Fitting a nanobody to the surface of a CHRD domain

A surface that mixes methionine, valine and proline with histidine and aspartate poses two problems for a binder, which has to cover the nonpolar groups while leaving the polar ones with hydrogen-bond partners. The target here, a CHRD domain-containing protein from Comamonadaceae, presented such a surface across its strands, loops and a helix.

Target sequence: MLNRSTFLRTCMAAAVVAVAATGCGQMRPSEKIDIYEATLSGAQEVPANASKGRGAAEVMFNHNTSKLTWKITYSDVTSPTMGHIHGPAPMGKNAGVVIPFANVITQPIQGEAVLTSAQAADLMAGLWYVNIHSTQFPGGEVRGQLQRRQ

Starting nanobody: EVQLVESGGGLVQPGGSLRLSCAASGRTVGIPYMAWYRQAPGKGRELVAGIVRNGGADYADSVKGRFTISRDNAKNTLYLQMNSLRPEDTAVYYCVAWVYVPRPGRSGYYDGYEYWGQGTLVTVSS

Here is the predicted structure of the unmutated complex.
């Protein structure tokens, strides 16, 4: 198979279009990507707190590759210490860490991982949440449950 | 389990300096955050300084400009350089670490734990 960047351009006549088709070969399947979102606030923490901090998380899951990517921003969290995706737990309950963010100071917080089937099932069931910890709120300052965008 | 052992406390005159160390040992996947807390006689514990793995540090207002927190990630060791010490800095100083360990029976998940050292006494007195 040819490299991916030329795949669609190379289907065809000997002198003309090689092969996408693989040329006339194989069409690539559509990627199936779900987007999960959360808004982060202190009211959603367990226990709830009165922080004025806010945040937003966008998490994309590719069902074909099991690859998760994330982008998280926050404001009015003065001394952030850690940030995570946690699970499995519904709103109102705490759980351990699924994904520790490597750098919570540089925004947006970004990264990627390949999920296990159990992790993907937990995400799809709405059992993952995002939070940011701080020196004032070591148990978590702002939190939001990841919910699928439709 | 992780253990934290502080050292470097002692008696010092006002205006003097001390350097505290805290060595972390035991099984860990990572230590994203470490901090120094202190407790003066008859008072609650208060944050002195904290530091994330990539070096970002934060300080209580009462120690800014006098204290410097640092960490050596290869040795899992936390430091506090304390300069221009005052009698008000007299306290037991505690090392604190947030630590990740693998969650038993659930691959790809971790538990986070907060560990505290036993403390080291700093006395600033003439």

All structures were computed rather than measured, as was each verdict on whether a change strengthened, weakened or maintained binding. Residues are numbered sequentially along each chain, not by an antibody scheme. Each mutant was made from and compared with the baseline, the best design up to that point.

1. W98->M + G108->S, both in CDR3, scored far below the starting nanobody. W98 had rested against target M82, and the backbone of G108 had hydrogen-bonded to Q119 in the target's helix. The mutant could not be placed reliably, so the lost ring and the lost glycine flexibility both remained possible causes.

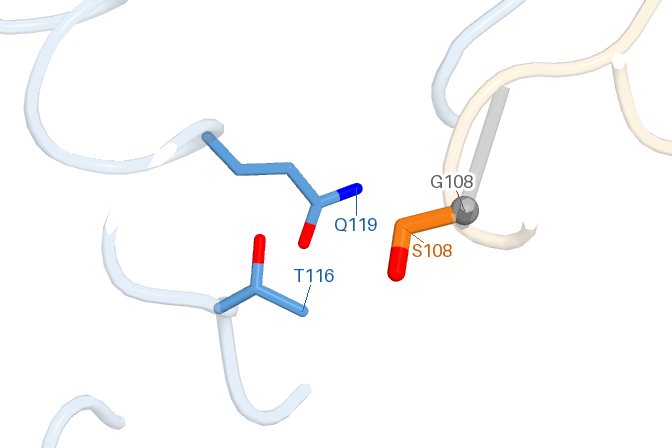
G108->S near target T116 and Q119, with the old residue in gray, the new one in orange and target residues in blue. Only one of the repeated predictions is pictured each time, with dashes for its possible hydrogen bonds; the description keeps to bonds found in a majority of the models.

2. V29->F in CDR1 left predicted stability about the same and was not kept. Neither residue made a steady contact with the target. Elsewhere, binder R103 and Y110 lost their packing against target G96 and V97, respectively, at no evident cost.

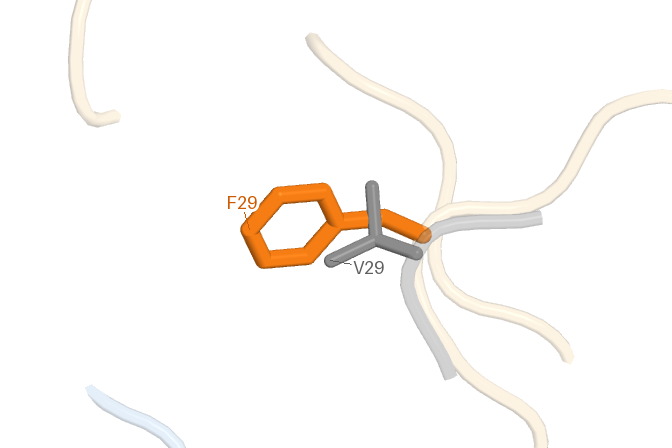
V29->F, with no target residue near enough to be drawn.

3. Y100->F + G108->N was predicted to destabilize the complex severely. Binder Y100 had lain against target H84, V97 and P100 and hydrogen-bonded to H84. Phenylalanine lacks the tyrosine hydroxyl, and asparagine adds bulk near target Q119, but no dependable binding geometry emerged to show which mattered.

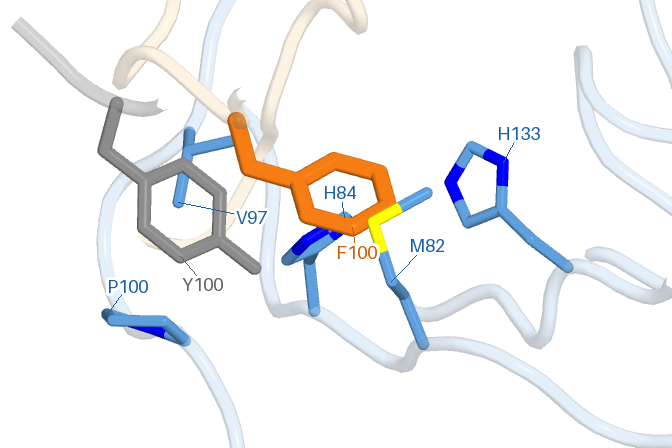
Y100->F laid onto the baseline pose, among target M82, H84, V97, P100 and H133.

4. G112->L in CDR3 scored far above the start and became the baseline. Glycine had made no steady contact, whereas leucine settled against M82 on a target strand. Burying more of this methionine, already flanked by binder P32, Y33 and W98, probably explained the gain, which came although binder R103 lost its packing against target G96.

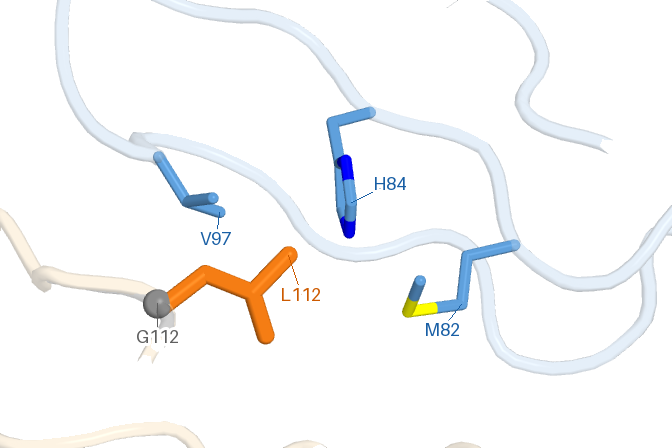
G112->L beside target M82, H84 and V97.

5. With Y33->W + Y109->R, the nanobody scored far below the baseline. Binder Y33 had covered target T81 and M82. Binder Y109 had nestled among target G87, P88, V98 and Q119, hydrogen-bonding to D122 and W128. The mutant's placement was uncertain, and either the larger ring or the flexible, charged arginine may have spoiled the fit.

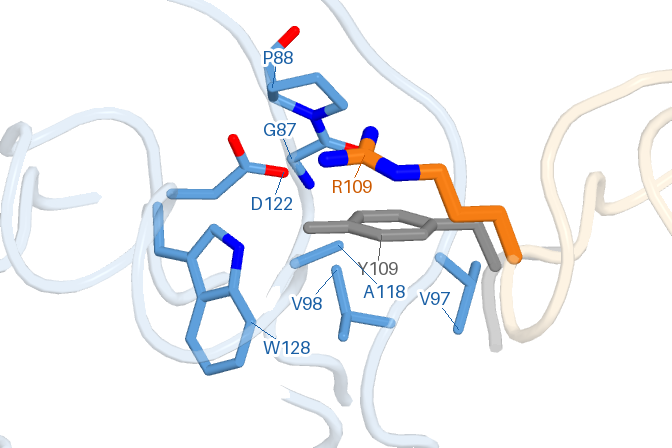
Y109->R laid onto the baseline pose, near target G87, P88, V98, D122 and W128.

6. Y109->V + L112->M was predicted to destabilize the complex. Valine reached only target G96, giving up the tyrosine's packing and hydrogen bonds, while methionine spread over target M82, H84, V97 and H133. Binder Y33, V52 and G108 also lost contacts. The wider reach at position 112 apparently could not offset these losses.

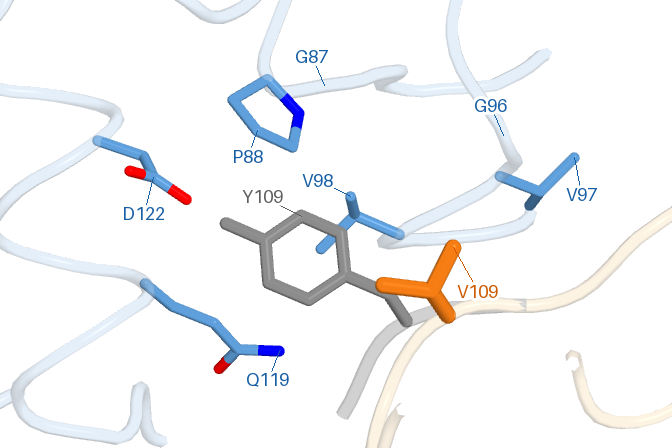
Y109->V near target G87, P88, G96, V98, Q119 and D122.

7. V29->F + D111->T was predicted to stabilize the complex, and both changes joined L112 in the baseline. Binder D111 had only grazed target G96, neither new residue made a steady contact, and binder W98 lost a contact with target P138. The contacts therefore did not explain the gain. The earlier neutral result for V29->F pointed toward D111->T, but that change was never tested alone.

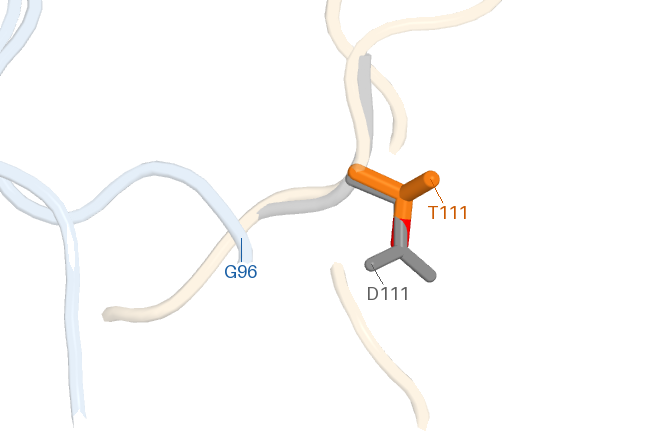
D111->T beside target G96.

8. D58->N + L112->D scored far below the new baseline. D58 in CDR2 had leaned on and hydrogen-bonded to target S79, and binder L112 had covered target M82. No trustworthy arrangement was found for the mutant. A carboxylate beside methionine would be costly to strip of water, though removing the charge at position 58 may also have hurt.

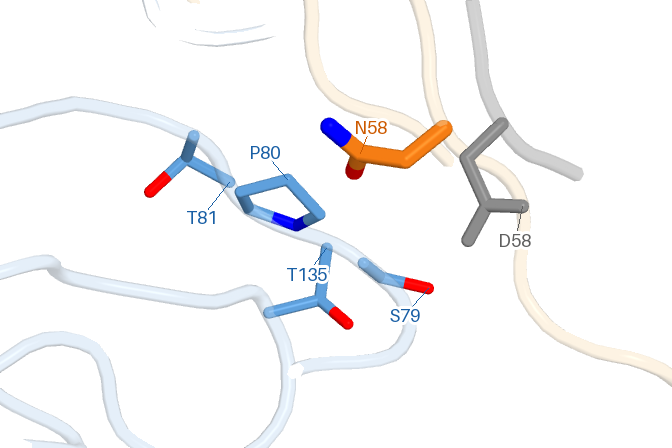
D58->N near target S79, P80, T81 and T135.

9. N54->S + S107->P scored about level with the baseline, which was retained. Binder N54 had hydrogen-bonded to target N103, which the shorter serine only brushed. Position 107 skimmed target Q119 as either serine or proline. The bond to N103 thus seemed dispensable, at least in this pairing.

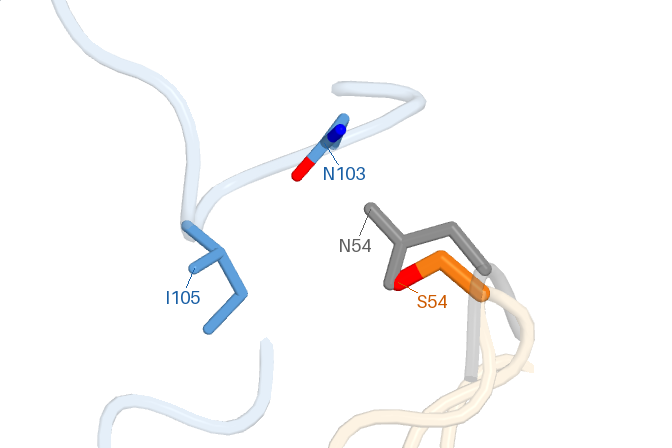
N54->S near target N103 and I105.

10. The single change L112->I scored below the baseline. Isoleucine met target H84 and V97 instead of M82, and binder N54 gained packing against target N103. Because the two isomers are similar in size and hydrophobicity, shape was the likely cause: branching next to the backbone seemed to direct the side chain away from the methionine.

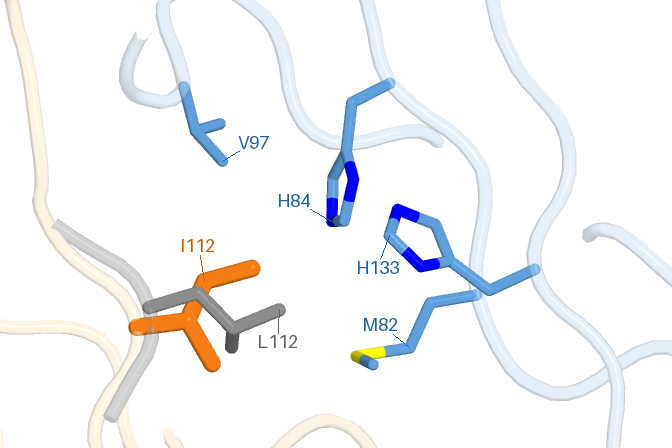
L112->I among target M82, H84, V97 and H133.

11. For Y100->I + Y110->V, the prediction was a strongly destabilized complex. Binder Y100 had engaged target H84, V97 and P100, while binder Y110 had held target V97 through packing and a hydrogen bond between backbones. The mutant found no convincing position, perhaps because short, branched side chains could not fill the space left by the rings.

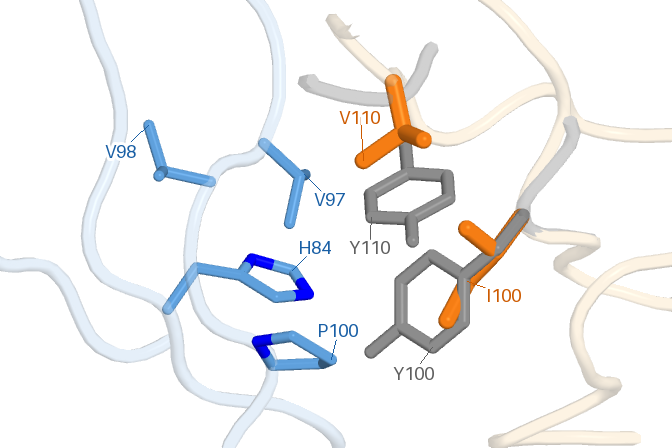
Y100->I + Y110->V laid onto the baseline pose, near target H84, V97, V98 and P100.

12. Y109->W + Y110->L scored below the baseline. Tryptophan still covered target G87, P88 and V98, but lost the contact with Q119 and the hydrogen bonds to D122 and W128. Leucine preserved both interactions with target V97 and also reached P100. The missing tyrosine hydroxyl at position 109 was a plausible cause, although neither change was isolated.

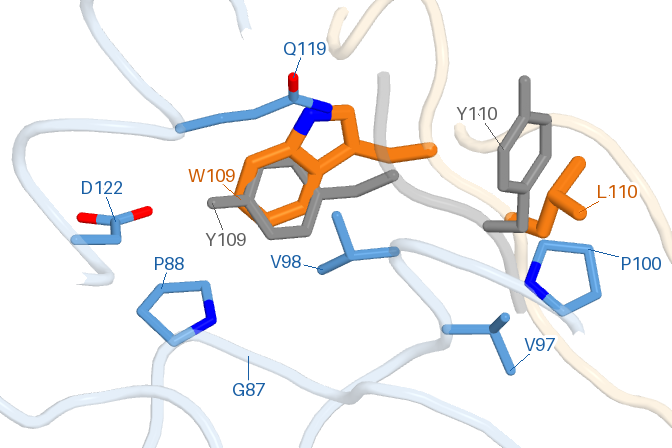
Y109->W + Y110->L near target G87, P88, V97, V98, P100, Q119 and D122.

13. On its own, D58->E was predicted to destabilize the complex greatly. The aspartate had hydrogen-bonded to S79 in a target loop, and with glutamate the nanobody could not be positioned with confidence. Since the charge was unchanged, the extra methylene probably made the side chain too long for this spot.

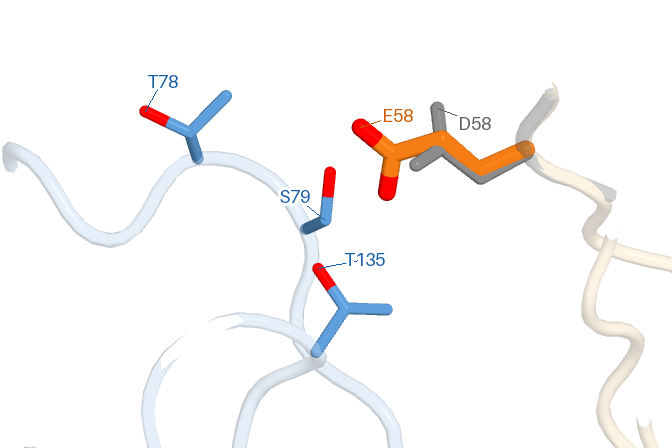
D58->E laid onto the baseline pose, near target T78, S79 and T135.

14. The pair N54->E + Y100->G scored far below the baseline. Glycine removed the ring that had covered target H84, V97 and P100, and glutamate brought a charge near target N103. No reliable complex emerged. The earlier tolerance of serine at position 54 cast suspicion on Y100->G, without clearing the glutamate.

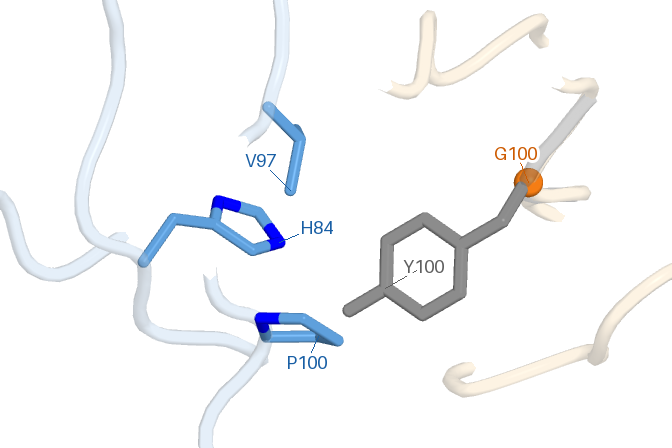
Y100->G laid onto the baseline pose, beside target H84, V97 and P100.

15. R103->G + Y110->W was predicted to destabilize the complex sharply. In this baseline, binder R103 had only lightly touched target G87 and P88, while binder Y110 had lain against V97. The mutant's binding mode was unresolved. Glycine may have loosened CDR3, or tryptophan may have crowded the target strand.

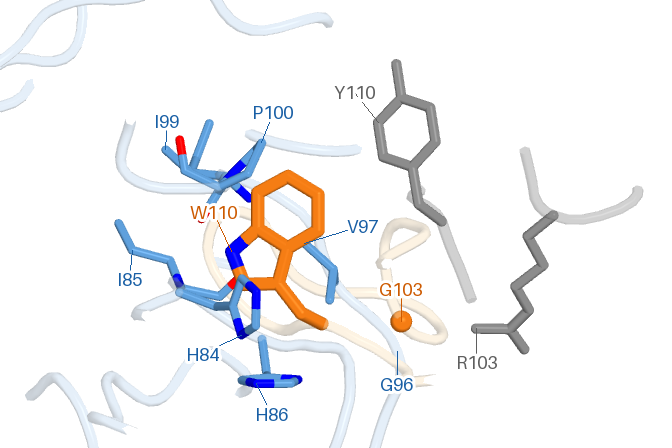
R103->G + Y110->W laid onto the baseline pose, near target H84, H86, G96, V97 and P100.

16. G108->V + Y110->H scored far below the baseline. Valine lost the backbone hydrogen bond to target Q119 and made only glancing contact with it and V98. Histidine kept the backbone bond to target V97 but lost the packing there. Either loss could have weakened the predicted hold of this stretch of CDR3.

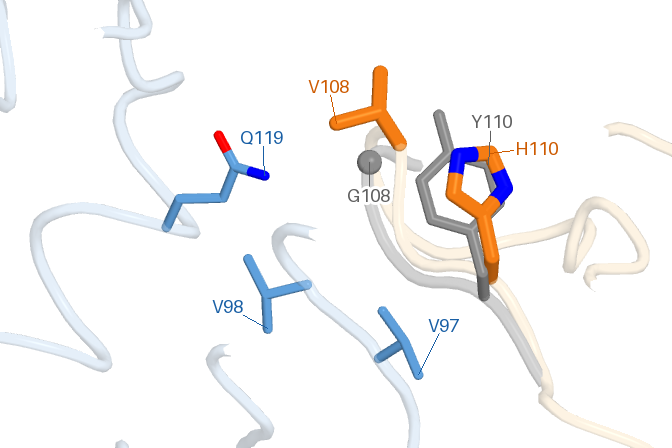
G108->V + Y110->H near target V97, V98 and Q119.

The best design overall was mutant 7, carrying V29->F + D111->T + G112->L. It scored far above the start, and its interface was predicted with moderate confidence.

Final nanobody: EVQLVESGGGLVQPGGSLRLSCAASGRTFGIPYMAWYRQAPGKGRELVAGIVRNGGADYADSVKGRFTISRDNAKNTLYLQMNSLRPEDTAVYYCVAWVYVPRPGRSGYYTLYEYWGQGTLVTVSS

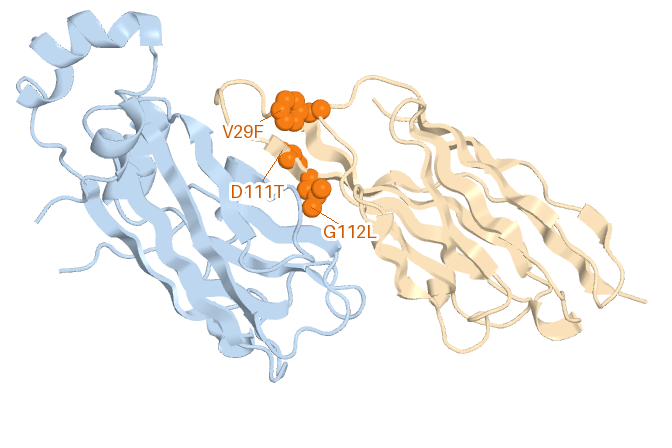
The final complex, with the target in pale blue, the binder in pale orange and the side chains that differ from the start as orange spheres.

The predictions favored a binder that surrounded target M82 with nonpolar and aromatic side chains: P32, Y33, W98 and L112, where leucine did better than glycine or isoleucine. They also favored aspartate at position 58, facing target S79. These preferences at 112 and 58 were the clearest, because single changes supported them. F29 and T111 were favored together, for reasons the contacts did not reveal.

Paired changes suggested keeping tyrosine at binder positions 100 and 109, where it combined ring packing with hydrogen bonds, to target H84 in the first case and to D122 and W128 in the second. They likewise supported glycine at 108, beside target Q119, and a residue at 110 that both covered target V97 and bonded to its backbone. Binder positions 54 and 107 appeared more forgiving. The predictions argued against lengthening D58 or branching residue 112 next to the backbone and, less directly, against placing a charge beside target M82, adding a side chain at 108 or replacing the interface tyrosines.